The target is a secreted protein, or one domain of it, with the sequence: MDYKALFWDVYLWTQQVNEAAARHGMQSPDFWQWVADSTGAICCKYNDHRLAIKQMLMMIEWLEEVYEQQRGRG

Its binding site is mostly helical, with nonpolar patches among charged side chains. The starting design is an 81-residue minibinder: SELEELLSILEEVAEEVGSPEAKRQLAIIREAGARIPDPLALLLTSPIDDYRSGEASAAEAARQLENVLGVLVRRVALRNQ

Predicted starting complex, target first:
Amino acid sequence: MDYKALFWDVYLWTQQVNEAAARHGMQSPDFWQWVADSTGAICCKYNDHRLAIKQMLMMIEWLEEVYEQQRGRG
Amino acid sequence: SELEELLSILEEVAEEVGSPEAKRQLAIIREAGARIPDPLALLLTSPIDDYRSGEASAAEAARQLENVLGVLVRRVALRNQ
């Protein structure tokens, strides 16, 4: 497992998610498709190694919490 | 229920686009009884809409669907450990 490569990929991904959220909006299916595509690509790159999966799912769960908070504000 | 209706539609689309992987993923999700957070539920309709409107090919719809379902299947797999 190349840990430096994985954490570098996750770091770059955090920058990309900010750009995707600005472009699509978090309420848009296009944003969540990008999230699914990009996180799946990282998981696959590392052969679904459990650490890679855990990192990406934690990030997705955080985005889901942000989404729910925005919706709850009305 | 709306979830069961969505899963039934997704199973039908997985058959139409020829994705054995999506069918396998859906079986895992249905057996686990996993709840689908709202943003992922909305996401699951996009490949359906794009394919049925002719905006996406069967191969593109299959890829999109498999990526979305992959999030849910990986989530189920981690819970079961």

Binder helix 3 rests against target W32, Q33 and Y67, while helix 4 extends across target A36, D37, I53 and L57. All structures and binding outcomes here are computed, and none comes from an experiment. Each candidate changes binder residues in the template, the best design so far, and is compared with it.

The L43→V variant's predicted affinity for the target increases greatly. Valine keeps leucine's contacts with target W32 and Q33 and adds P29, while binder V68 now meets target A36. The shorter side chain may let both helices settle closer. This candidate becomes the template.

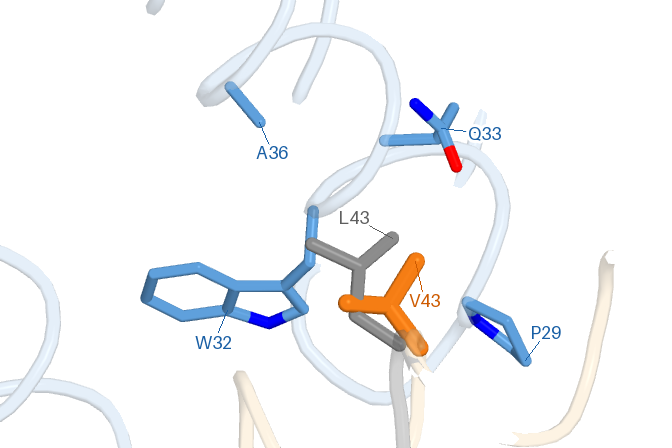
L43→V beside target P29, W32, Q33 and A36, with the old side chain gray, the new one orange and target residues blue. These views use one predicted model apiece and draw its polar contacts as dashes; the discussion ignores those that don't recur across predictions.

With N67→F applied, binding is predicted to be much reduced. Phenylalanine still touches target A36 and D37 and reaches G40, but forfeits asparagine's hydrogen bond to D37. Covering a carboxylate with a ring that cannot donate that bond is probably costly.

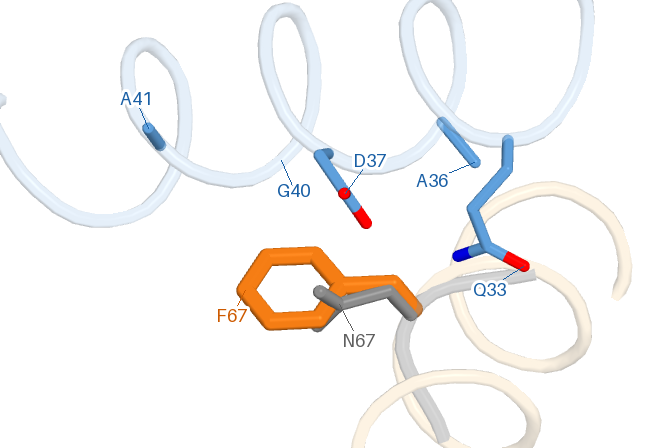
N67→F near target A36, D37 and G40.

Together, L40→E, L42→I and L78→M make predicted binding far weaker. In the template, L40 grazes target W32 and E64, L42 meets target P29, and L78 lies against target R50, K54 and L57. The variant cannot be placed reliably, so its contacts offer no explanation.

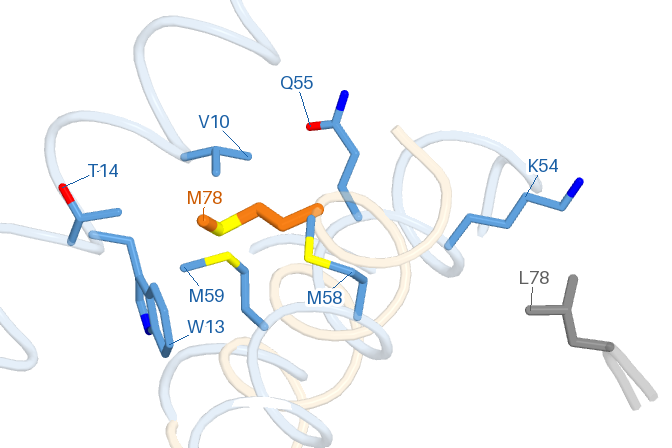
L78→M with the variant overlaid on the template's pose, near target W13, K54 and M58.

For L40→S, L42→F and N67→E, the computed binding outlook is strongly negative. Again, no dependable bound arrangement emerges. Glutamate would put a negative charge where asparagine hydrogen-bonds to target D37, a plausible penalty that cannot be separated from replacing the leucines near target W32 and P29.

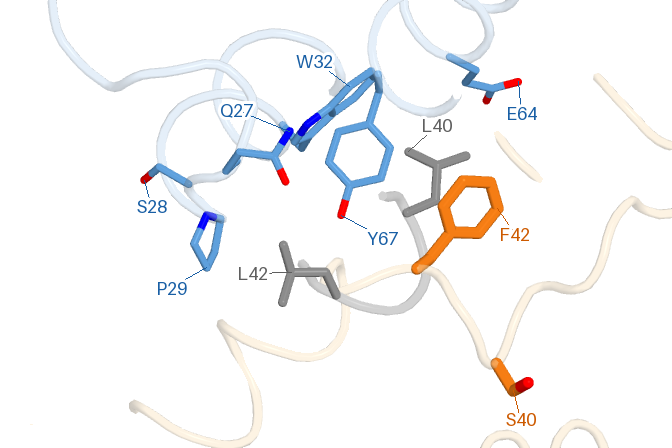
L42→F and L40→S overlaid on the template's pose, near target P29, W32 and E64.

The P39→Q variant's modelled affinity decreases. Glutamine retains proline's contacts with target W32, E64 and Y67 and adds a hydrogen bond to E68. However, binder D38 loses its salt bridge to target R71, and binder Q81 its hydrogen bond to target R50, which may outweigh the gain.

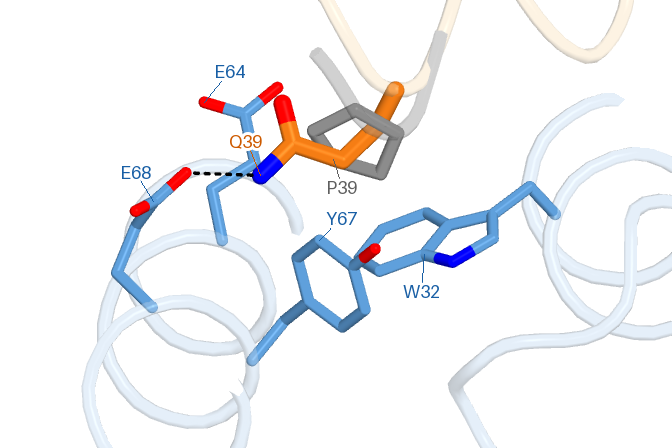
P39→Q among target W32, E64, Y67 and E68.

With P39→I, Q64→Y and R74→H applied, expected binding falls sharply. The template has P39 against target W32, Q64 in a backbone hydrogen bond with target Q33, and R74 in a salt bridge with target D48. Histidine, shorter and mostly neutral, would probably not sustain that bridge, but the variant's placement is too uncertain to assign a cause.

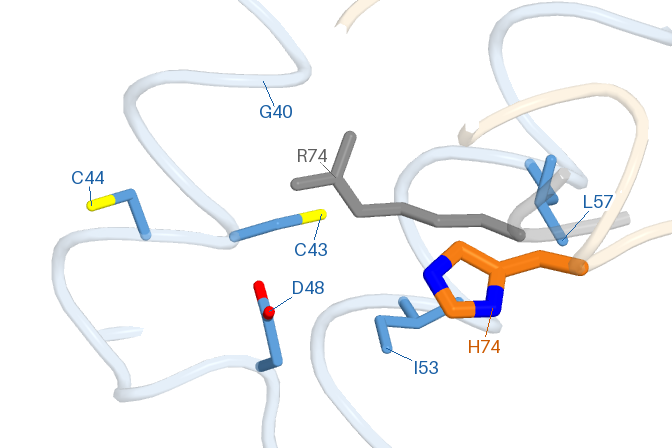
R74→H near target C43, D48 and I53.

E4→D makes essentially no difference to predicted binding. Neither acid holds a lasting contact with the target from this position in helix 1, and the change is not kept.

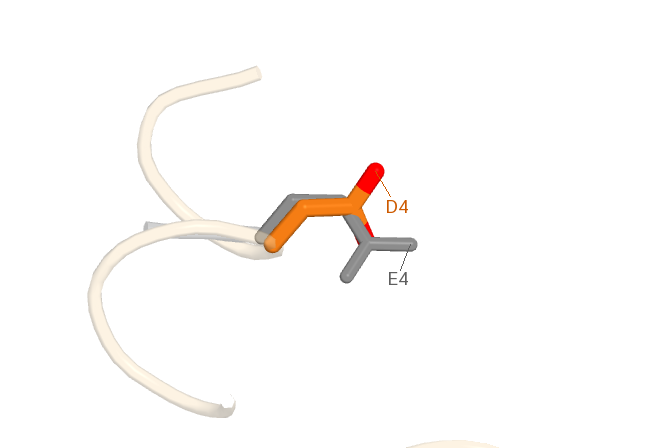
E4→D, with no target residue close enough to show.

The predicted binding outlook for R74→G is strongly negative. Arginine pairs with target D48 and lies along C43 and I53, whereas glycine only brushes target L57. Binder V68 also loses touch with target A36, and binder L78 with target R50. Arginine appears to anchor this end of helix 4, and glycine may loosen the helix itself.

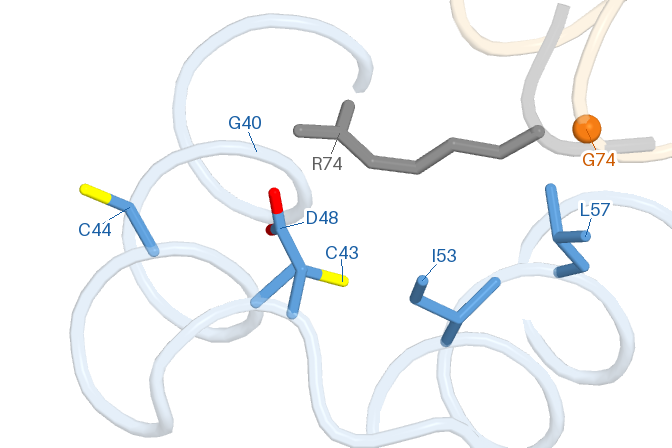
R74→G near target C43, D48, I53 and L57.

The variant with P47→L, R75→H and L78→P has greatly decreased predicted affinity. Binder position 47 skims target Q33 as before. Histidine trades a salt bridge with target E64 for contact with L57, and proline gives up leucine's packing against target R50, K54 and L57. Binder Q81 also parts from target R50, and binder N67 from target A36. Proline may distort helix 4, although its share of the loss is not isolated.

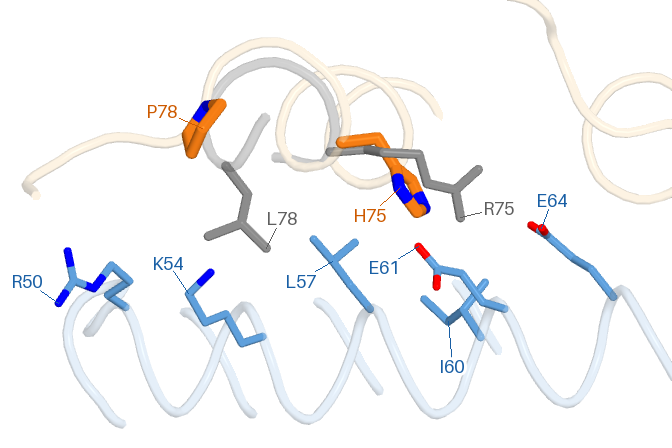
R75→H and L78→P facing target R50, K54, L57 and E64.

With S8→D, P47→R and D50→S applied, binding is predicted to be enhanced. Where proline hardly reaches target Q33, arginine packs against it, hydrogen-bonds to it and forms a salt bridge with target D30. Binder positions 8 and 50 have no persistent target contact before or after. The contacts point to arginine, but it is not tested alone. All three changes join L43→V in the template.

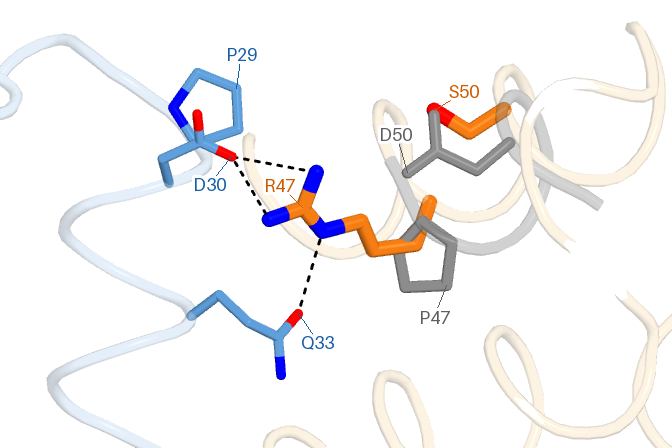
P47→R and D50→S, shown with target P29, D30 and Q33.

R47→Y, R63→Y and N67→I make modelled binding much weaker. The new side chains stay near the target but lose the salt bridges to its D30 and D37 and the hydrogen bonds to its Q33 and D37. Binder V43, Q64 and V68 each lose an interaction too. This acidic stretch seems to need polar pairing as well as packing.

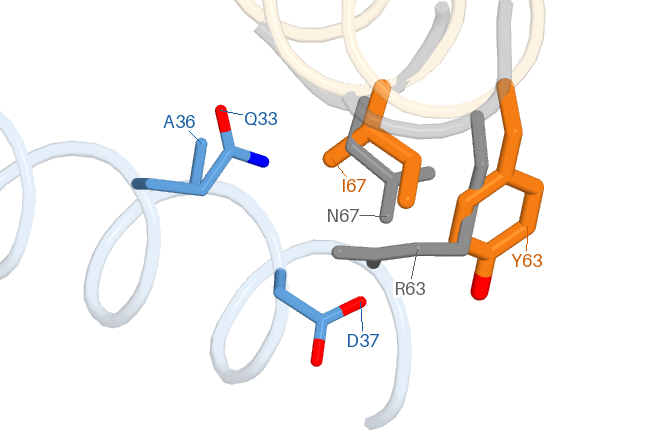
N67→I and R63→Y beside target Q33, A36 and D37.

For D38→R, P39→M and S46→W, the computed binding outlook is negative. Arginine turns a repulsion from target E68 into a salt bridge, but now lies near the positive target R71. Methionine keeps target W32 and Y67 but loses E64, and tryptophan touches target P29 just as serine does. Binder R75 loses its bridge to target E64, and binder N67 its contact with target A36, so the new pairing may cost more than it returns.

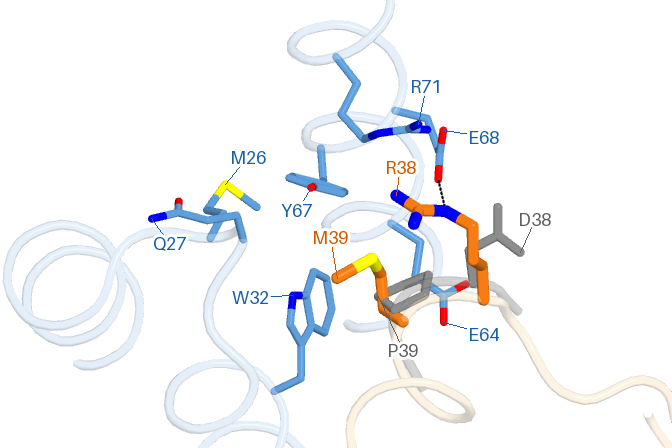
P39→M and D38→R near target W32, E64, Y67, E68 and R71.

Made from the current template, the E4→D variant again roughly maintains predicted affinity. Neither side chain engages the target steadily, and glutamate stays.

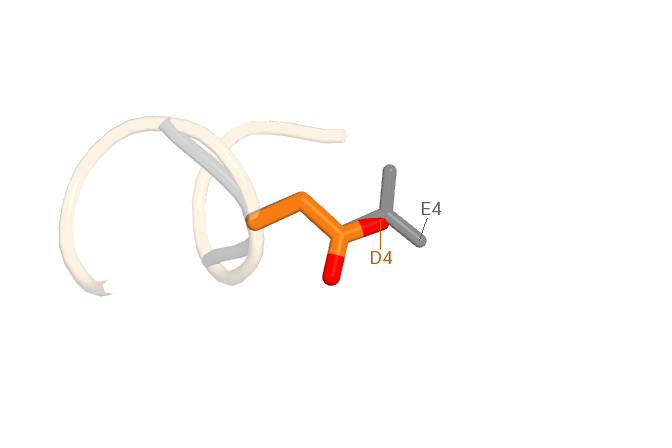
E4→D, with no target residue near enough to appear.

With R74→P, L78→E and Q81→G applied, expected binding is reduced. Proline keeps target I53 but loses C43 and the D48 bridge. Glutamate exchanges leucine's broad packing for a salt bridge with target K54, and glycine drops the hydrogen bond and packing with target R50. The decline is smaller than for R74→G on the earlier template, perhaps because the remaining packing and new bridge partly compensate.

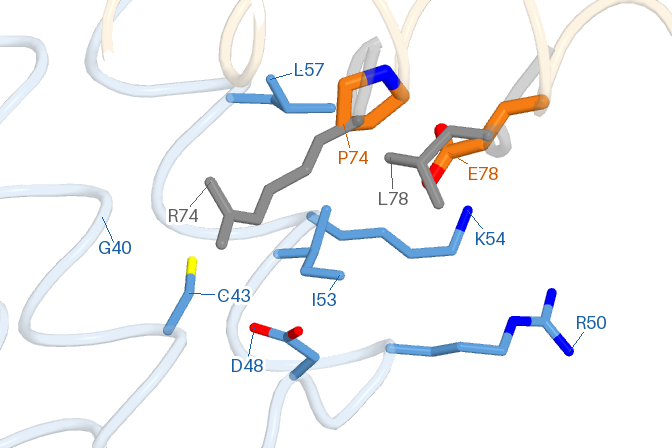
R74→P and L78→E near target D48, I53, K54 and L57.

R47→K leaves predicted binding about the same. Lysine preserves the salt bridge to target D30 and the packing against Q33 without arginine's hydrogen bond, suggesting that this bond adds little. The template keeps arginine.

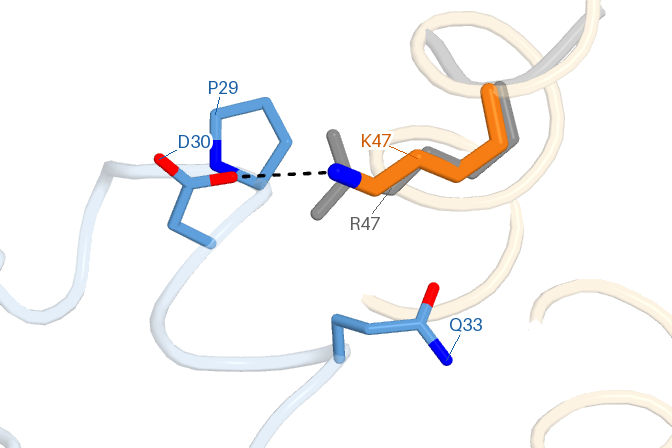
R47→K beside target P29, D30 and Q33.

The modelled binding outlook for P39→S, L40→M and R47→I is neutral. Serine holds target W32 and Y67 but not E64, methionine meets target W32 more fully than leucine does, and isoleucine loses the bridge to target D30 and only grazes Q33. Either the added packing offsets the losses or the bridge matters less than it appears to. None of these changes is carried forward.

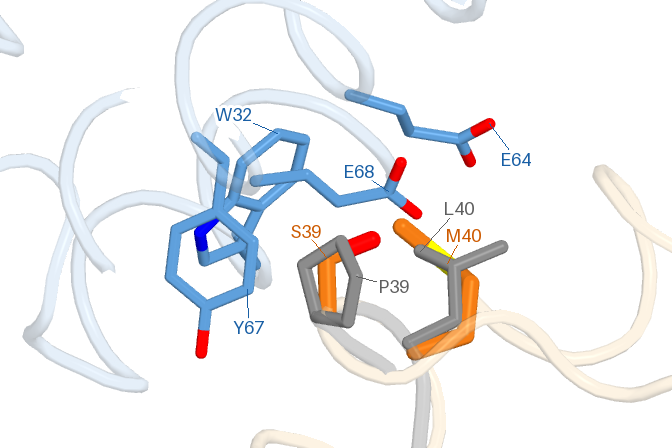
P39→S and L40→M near target W32, E64 and Y67.

The Q64→M variant's predicted affinity is essentially maintained. Both residues pack against target Q33 and share a backbone hydrogen bond with it, so the binder's side-chain amide seems dispensable here. The template is unchanged.

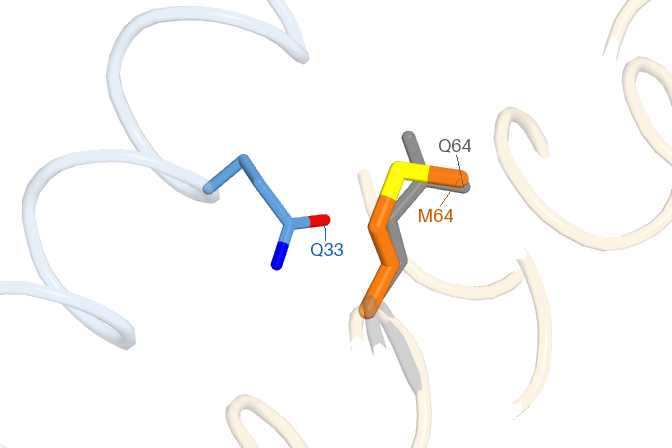
Q64→M beside target Q33.

The best design carries S8→D, L43→V, P47→R and D50→S. Its interface is modelled with confidence, and it is predicted to bind far better than the starting design. Its sequence is: SELEELLDILEEVAEEVGSPEAKRQLAIIREAGARIPDPLALVLTSRIDSYRSGEASAAEAARQLENVLGVLVRRVALRNQ

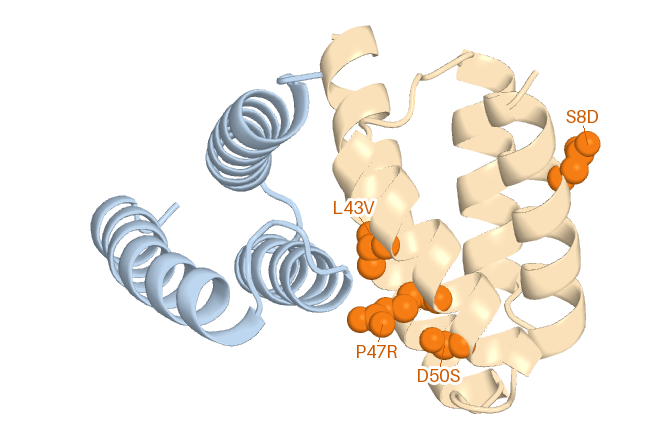
The final complex, with the target pale blue, the binder pale orange and side chains that differ from the start as orange spheres.

The predictions favor a binder that combines compact nonpolar packing with polar partners for the target's acids. On helix 3, the clearest preference is valine over leucine at position 43, against target P29, W32 and Q33. Proline is preferred to glutamine at binder position 39. Arginine or lysine at binder position 47 pairs with target D30, although isoleucine is tolerated alongside P39→S and L40→M.

On helix 4, single changes support a small hydrogen-bond donor at position 67, facing target D37, and arginine at position 74, reaching target D48. Combined changes suggest, less firmly, keeping binder R63 and R75 opposite target D37 and E64, and binder L78 against target K54 and L57. Binder position 64 accepts glutamine or methionine. The predictions disfavor a bulky nonpolar ring at binder position 67, glycine or proline in place of helix 4's contact residues, and new polar contacts that come at the expense of several existing ones.